User: What is the target, and where does the binder sit?

Advisor: It is a DUF952 domain-containing protein from Pseudomonadota, possibly just one domain of it. The binder, a nanobody, sits against a strand and neighbouring helices.

User: Here are the starting sequences.

Target: MDSRIKYIYKILSLSEWNEAITTNRIITELDKKDGFIHLSTAKQLSATLALYFSNDQEVMLLRILSKSLKDNLIYEAPDSQKRSGKFPHFYGKLKKSHVEKTWLLKRSAFEVPNNILLEAEAE

Nanobody: QVQLVESGGGLVQVGGSLRLSCVVSGSISNVLAMGWYRQAPGKRREMVADIFSGGSTLYAGSVKGRFTISRDNAKKTSYLQMNNVKPEDTGVYYCRLDTVNTYWGQGTQVTVSS

Predicted complex (target, then binder):
Amino acid sequence: MDSRIKYIYKILSLSEWNEAITTNRIITELDKKDGFIHLSTAKQLSATLALYFSNDQEVMLLRILSKSLKDNLIYEAPDSQKRSGKFPHFYGKLKKSHVEKTWLLKRSAFEVPNNILLEAEAE
Amino acid sequence: QVQLVESGGGLVQVGGSLRLSCVVSGSISNVLAMGWYRQAPGKRREMVADIFSGGSTLYAGSVKGRFTISRDNAKKTSYLQMNNVKPEDTGVYYCRLDTVNTYWGQGTQVTVSS
Repeated sequence: MDSRIKYIYKILSLSEWNEAITTNRIITELDKKDGFIHLSTAKQLSATLALYFSNDQEVMLLRILSKSLKDNLIYEAPDSQKRSGKFPHFYGKLKKSHVEKTWLLKRSAFEVPNNILLEAEAE
Repeated sequence: QVQLVESGGGLVQVGGSLRLSCVVSGSISNVLAMGWYRQAPGKRREMVADIFSGGSTLYAGSVKGRFTISRDNAKKTSYLQMNNVKPEDTGVYYCRLDTVNTYWGQGTQVTVSS
């Protein structure tokens, strides 16, 4: 784990967000299949959105303090050969109490707004 | 002992405007979202508007362009500005607060009359 990374991110569809709020479990079908929670650093968001959320008009972006996940946050190589570097994987139960900030992103461009990126980097 | 108190409901003529307020009292944790939901007689409670802690908003299609949600973090208050109201906007409006818990207000009646 890179101890200098303060924030990491979860991206959810609107339906996944609605379920997470109701159940207090932030988990996708891919997470269930793989046995850990897929997360992203700020640098990984654009490609993640482009590759995995291209059909969604709106998605939720959740900001999480990395230290709140403690020793269960592991940076690992992705399964996909398209992606490079190591990705944060959380081997635990992700809940609303872990989430520090939320945004709705709209598809007209799944571009992460500069203010979100700059805020994330400054932390 | 978090409480949500709605105000500003009442009778409004078709095409008119009304502003609802929701004040949160008590000590609250990190806010993830605030929202407004409504329930007409014989219908299910439906989302009207959400505002997320980063400032972005989501609206039901039936109110988009007519209603505006906003919040004042210092006053721990959310607002729903209802413009150009229609008869189908009649119902009980509930404030919702999402933190680690979900909280609801008791509701405020909005009645749109011709």

How do they meet?

Advisor: The nanobody's CDR2 loop follows the target strand around Thr102 and Leu104, while CDR1 and CDR3 reach the target's Ile21, Lys96, Ser97 and Val99. Numbering runs sequentially along each chain, without an antibody scheme. All structures and binding effects here are model predictions, not experimental findings. Each variant changes the nanobody and is compared with the parent, the best design so far.

User: What does F52N/N101K do?

Advisor: Phe52 in CDR2 packs against the target's Trp17, Met60, Thr102 and Leu104, and Asn101 in CDR3 grazes target Lys96. The pair is predicted to diminish binding sharply, leaving no reliable pose. Losing the ring and bringing two lysines together could each contribute.

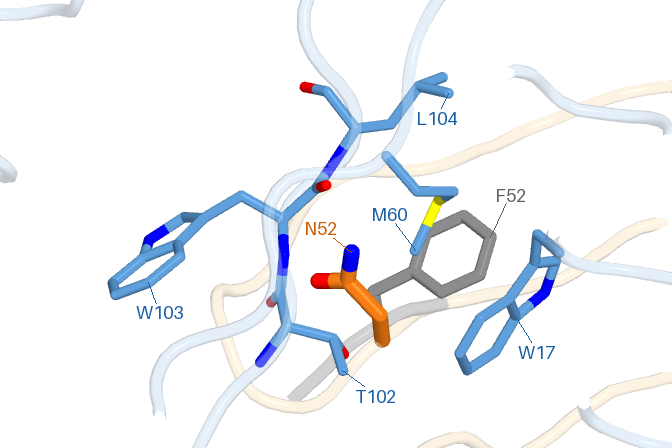
F52N on the parent's pose near target Trp17, Met60 and Leu104, with the old side chain gray, the new one orange and target residues blue. Dashes in these pictures mark polar contacts in a single prediction; the text counts only contacts that most of the models share.

User: And S53T/V100N?

Advisor: Ser53 in CDR2 hydrogen-bonds to target Thr102 through both backbone and side chain, and Val100 in CDR3 rests on target Ser97. A large drop in binding is predicted, with no trustworthy pose. Threonine's extra methyl may crowd those bonds, though asparagine could also be responsible.

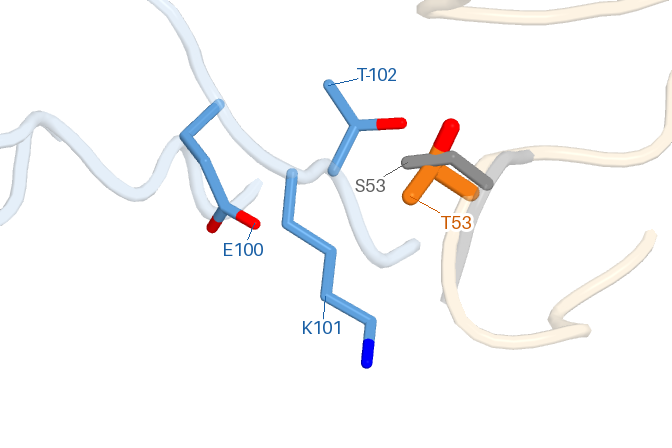
S53T on the parent's pose, beside target Glu100, Lys101 and Thr102.

User: What about F52D alone?

Advisor: This puts an acid where the ring meets target Trp17, Met60, Thr102 and Leu104. It is predicted to diminish binding greatly, and the nanobody cannot be placed with confidence. Burying a charge on this mostly hydrophobic patch is probably costly.

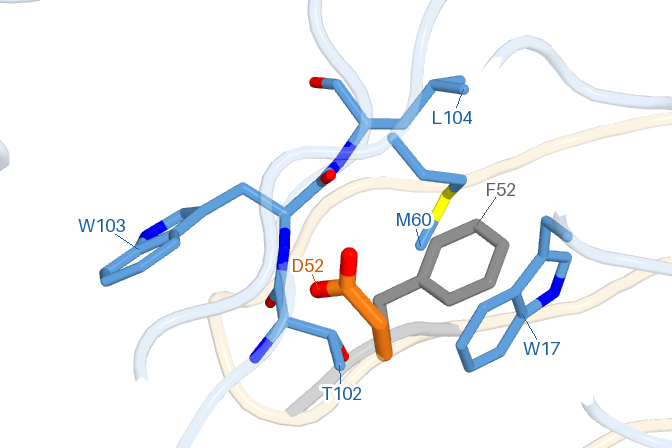
F52D on the parent's pose, facing target Trp17, Met60 and Leu104.

User: How does F52W compare?

Advisor: Tryptophan offers the same patch a larger aromatic group. Predicted binding again falls steeply, without a dependable pose. The patch seems to select for size and shape as well as hydrophobicity.

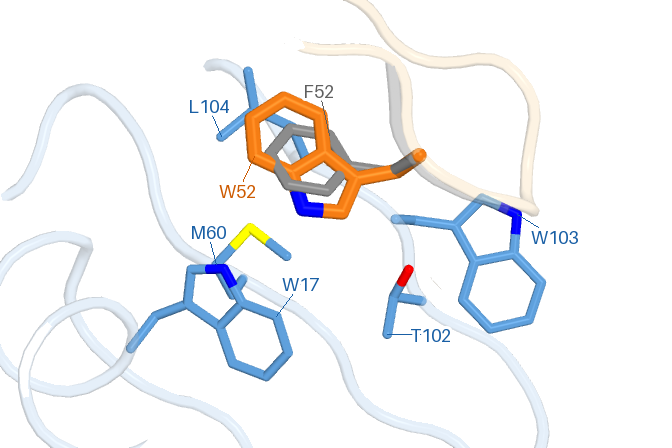
F52W among target Trp17, Met60, Thr102 and Leu104.

User: What happens with N30F?

Advisor: Asn30 in CDR1 hydrogen-bonds to the backbone of target Val99. The change is predicted to diminish binding severely, and no convincing pose emerges. Phenylalanine cannot make that bond and may be too bulky so near the target backbone.

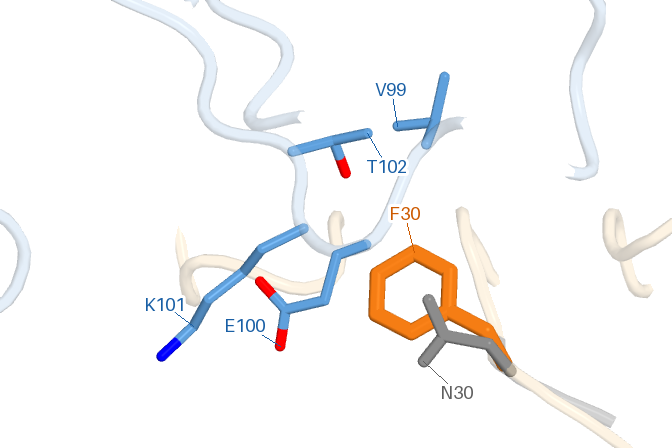
N30F on the parent's pose, near target Val99, Glu100 and Lys101.

User: And A33L/S56T?

Advisor: Ala33 in CDR1 just brushes target Trp17. Ser56 in CDR2 lies against target Leu104 and hydrogen-bonds to its backbone. Together the changes are predicted to diminish binding greatly, with the pose left uncertain. Both add bulk, so either might crowd the interface.

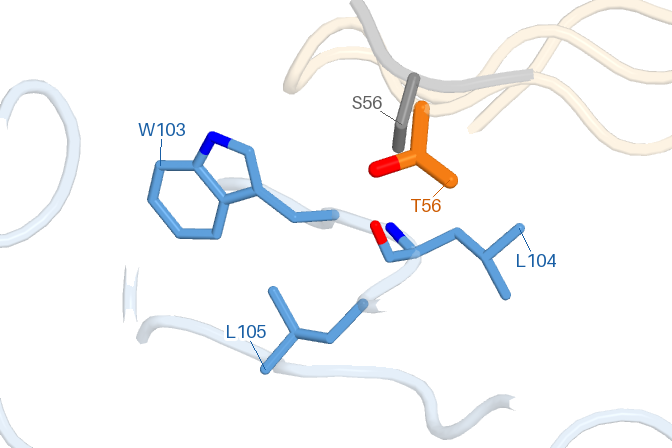
S56T on the parent's pose, beside target Trp103 and Leu104.

User: What does S56T do by itself?

Advisor: It adds a methyl to the serine that contacts target Leu104. This is predicted to boost binding, and the variant becomes the parent. Thr56 keeps the hydrogen bond and packs against target Trp103 as well as Leu104, which may explain the gain. That points to A33L as the likely problem in the previous pair.

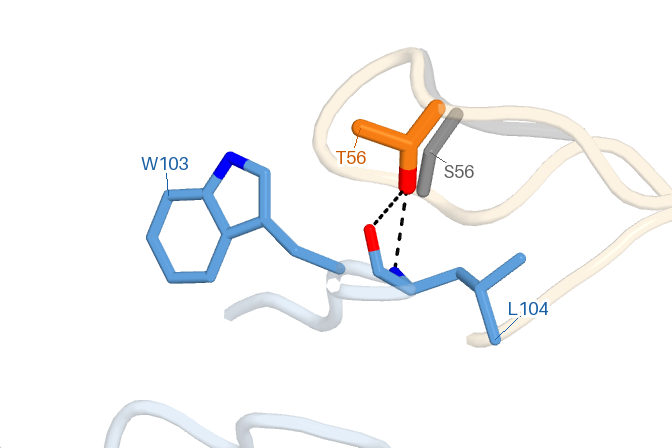
S56T next to target Trp103 and Leu104.

User: How does L32Y/F52I fare?

Advisor: In this parent, Leu32 in CDR1 nestles among target Trp17, Lys96, Val99 and Thr102, and its backbone hydrogen-bonds to that threonine. Phe52 covers its usual patch. The model predicts much weaker binding and gives no firm pose. Tyrosine may overfill one space, or isoleucine underfill the other.

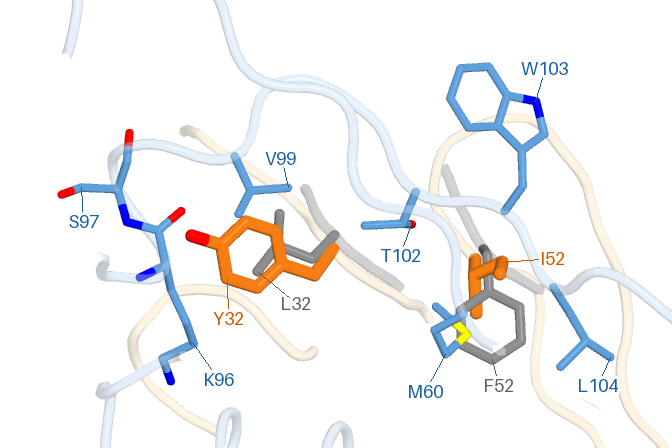
L32Y/F52I on the parent's pose, with target Met60, Lys96, Val99, Thr102 and Leu104.

User: What about N30I/R96A?

Advisor: Asn30 now hydrogen-bonds to the backbones of target Val99 and Glu100, while the nanobody's Arg96 in CDR3 lightly touches target Ile21. The variant is predicted to diminish binding heavily, with no credible pose. Isoleucine may fit poorly against polar backbone, or the arginine may support its own loop.

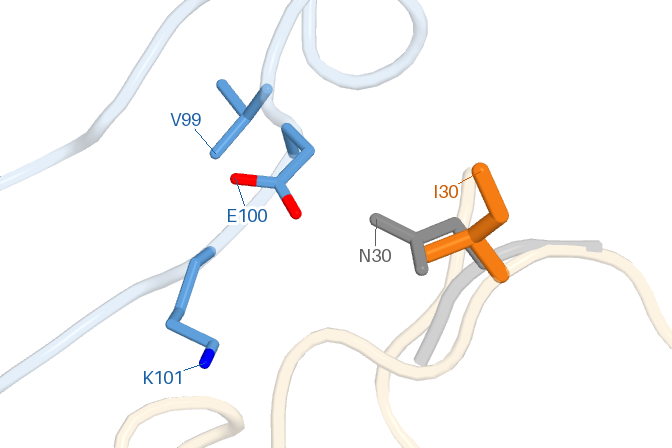
N30I on the parent's pose, near target Val99, Glu100 and Lys101.

User: And L32W/T56F?

Advisor: Aromatic groups replace the leucine beside target Lys96 and Val99 and the threonine on target Trp103 and Leu104. A major loss of binding is predicted, and the placement is unreliable. Either group could be too large, and their effects cannot be separated.

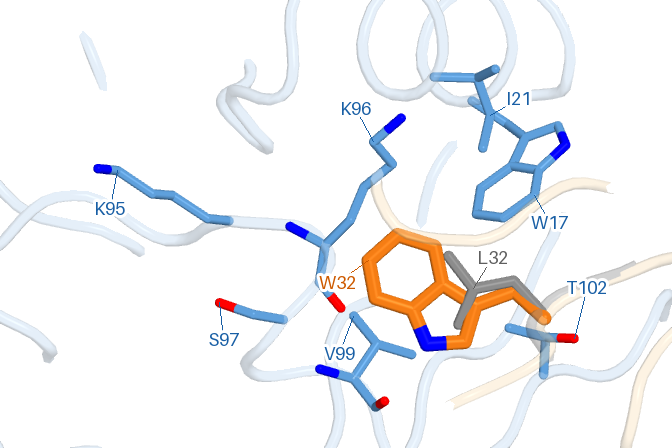
L32W on the parent's pose, among target Trp17, Lys96, Val99 and Thr102.

User: What comes of G54K/L58F?

Advisor: Both lie in CDR2, where Gly54 shares a backbone hydrogen bond with target Thr102 and Leu58 leans on target Leu104. They are predicted to diminish binding drastically, leaving no clear pose. Lysine may distort the glycine turn, although the larger residue at 58 could also interfere.

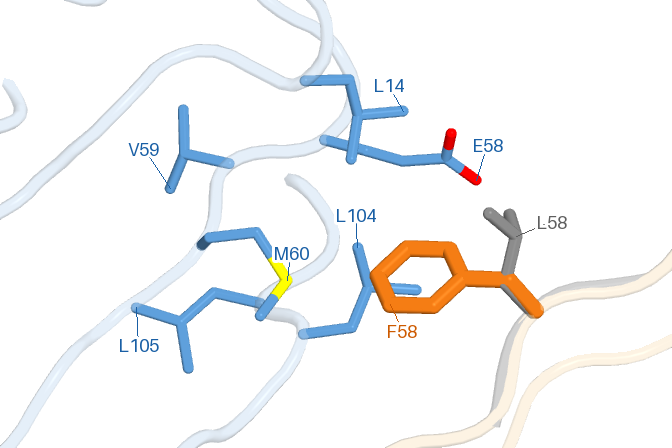
L58F on the parent's pose, near target Leu14, Met60 and Leu104.

User: What about G54T on its own?

Advisor: It places a branched side chain at that backbone contact with target Thr102. Binding is predicted to fall steeply, again without a secure pose. Glycine probably permits a backbone shape or close approach that larger residues resist.

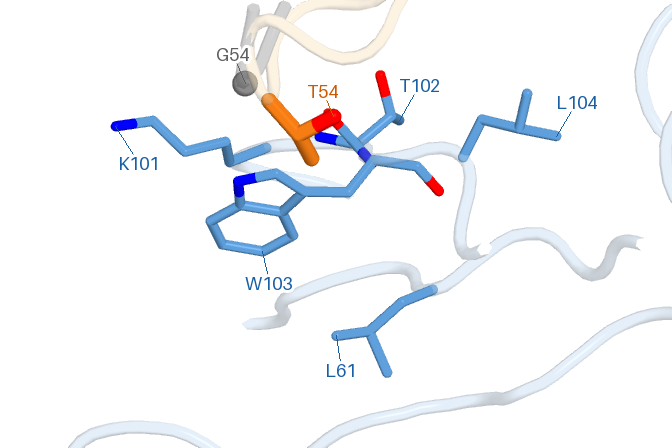
G54T on the parent's pose, beside target Thr102, Trp103 and Leu104.

User: How does T56G/V100S do?

Advisor: Thr56 packs on target Trp103 and Leu104 and bonds to the latter's backbone. Val100 contacts target Lys96 and Ser97, with a backbone hydrogen bond to the lysine. The pair is predicted to boost binding and becomes the new parent.

Gly56 only skims Leu104, and Ser100 keeps the Ser97 contact. However, the nanobody's Gly55 gains a backbone-to-backbone hydrogen bond with target Leu104, and its own Thr102 bonds to target Lys96. Meanwhile, Asn30 loses both hydrogen bonds and Leu58 comes off Leu104. CDR2 may pair better with the target strand, but neither change can be credited alone.

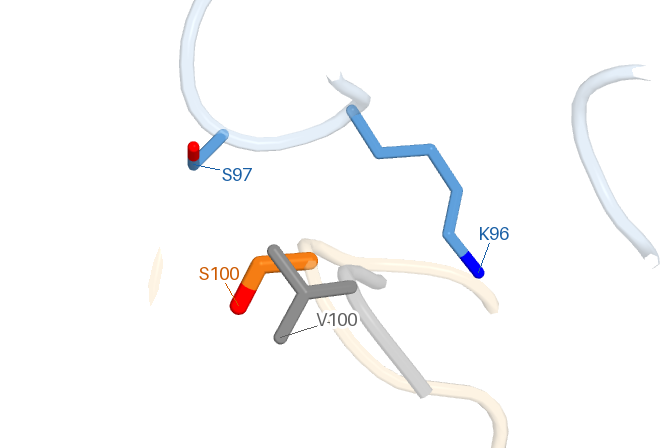
V100S beside target Lys96 and Ser97.

User: And D98M?

Advisor: Asp98 in CDR3 packs against target Ile21. Methionine is predicted to diminish binding greatly, and no reliable pose remains. The contacts do not explain this, since isoleucine should suit a hydrophobic neighbour. Perhaps the aspartate shapes the loop or benefits from nearby target Lys96.

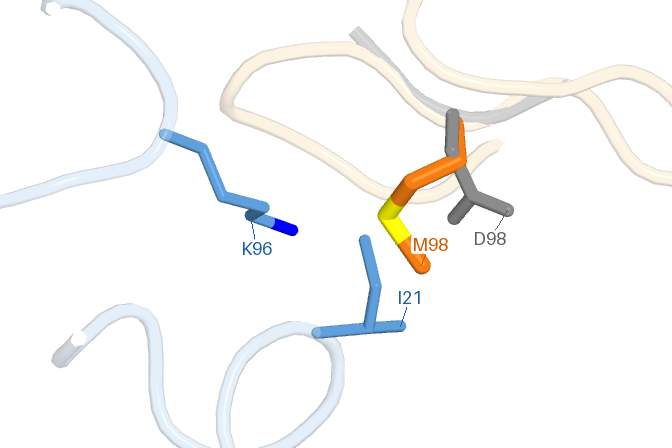
D98M on the parent's pose, near target Ile21 and Lys96.

User: What does N30Y do?

Advisor: Asn30 makes only glancing contact with target Val99 and Glu100 in this parent. The change is predicted to diminish binding by a wide margin. Tyr30 packs on target Lys101 and hydrogen-bonds to the backbone of target Thr102, but the pose shifts, and both Leu32 and Phe52 lose their hold on that threonine. The ring seems to gain its contacts at the expense of more central ones.

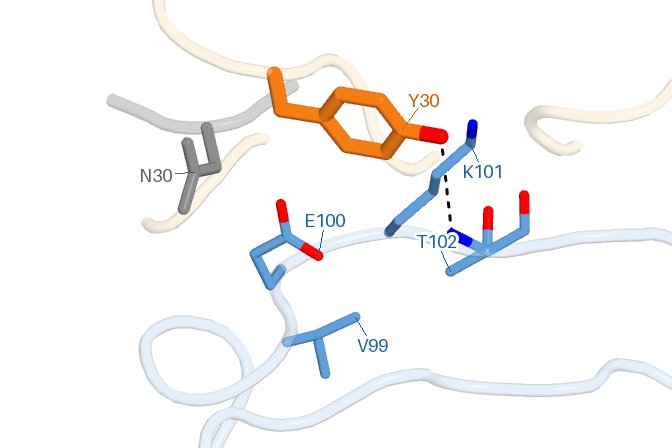
N30Y with target Val99, Glu100, Lys101 and Thr102.

User: What about T99I?

Advisor: Thr99 in CDR3 is scarcely in touch with target Lys96. Isoleucine is predicted to diminish binding, though less severely than N30Y. Its contact is just as faint, so the interface offers no clear explanation.

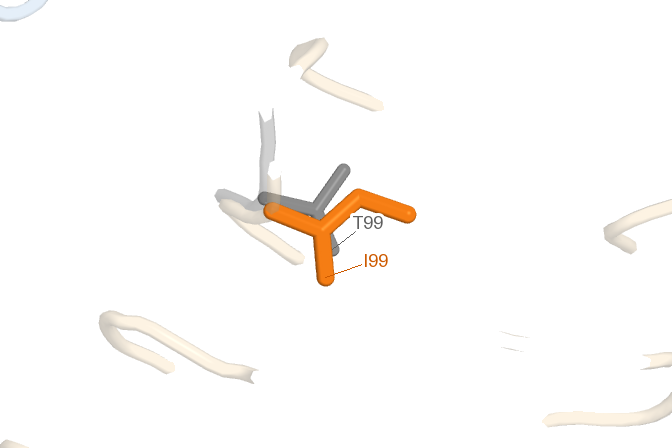
T99I, with no target residue close enough to be drawn.

User: Which design is best overall?

Advisor: The one carrying S56G/V100S, with position 56 reached by way of threonine. It is predicted to bind far better than the start, with a confidently modelled interface.

Final nanobody: QVQLVESGGGLVQVGGSLRLSCVVSGSISNVLAMGWYRQAPGKRREMVADIFSGGGTLYAGSVKGRFTISRDNAKKTSYLQMNNVKPEDTGVYYCRLDTSNTYWGQGTQVTVSS

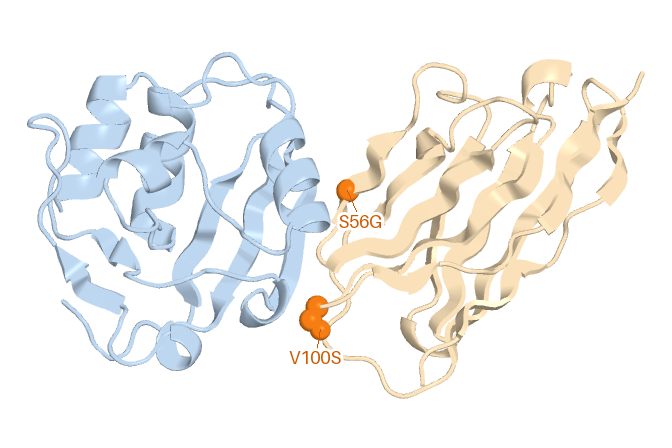
The final complex, with the target pale blue, the nanobody pale orange and side chains that differ from the start as orange spheres.

User: So what does this target want from a binder?

Advisor: The predictions favor a compact CDR2 that hydrogen-bonds along the target strand from Thr102 to Leu104, using Ser53, Gly54 and Gly55. Position 56 does well as threonine, or as glycine alongside Ser100. The hydrophobic centre is Phe52, covering target Trp17, Met60, Thr102, Trp103 and Leu104. It is flanked by Leu32 against target Lys96, Val99 and Thr102, and Leu58 against target Leu14. In CDR3, the favored design has Asp98 on target Ile21, Ser100 on target Ser97, and the nanobody's Thr102 bonded to target Lys96.

The predictions argue against a charge or a larger ring at 52, threonine at 54, aromatics at 30, methionine at 98, isoleucine at 99 and probably leucine at 33. Larger residues at 32, 53 and 58 appear only in paired changes, so the case against them is weaker. Overall, the modelled site favors close backbone pairing around one well-fitted phenylalanine, with little room for added bulk.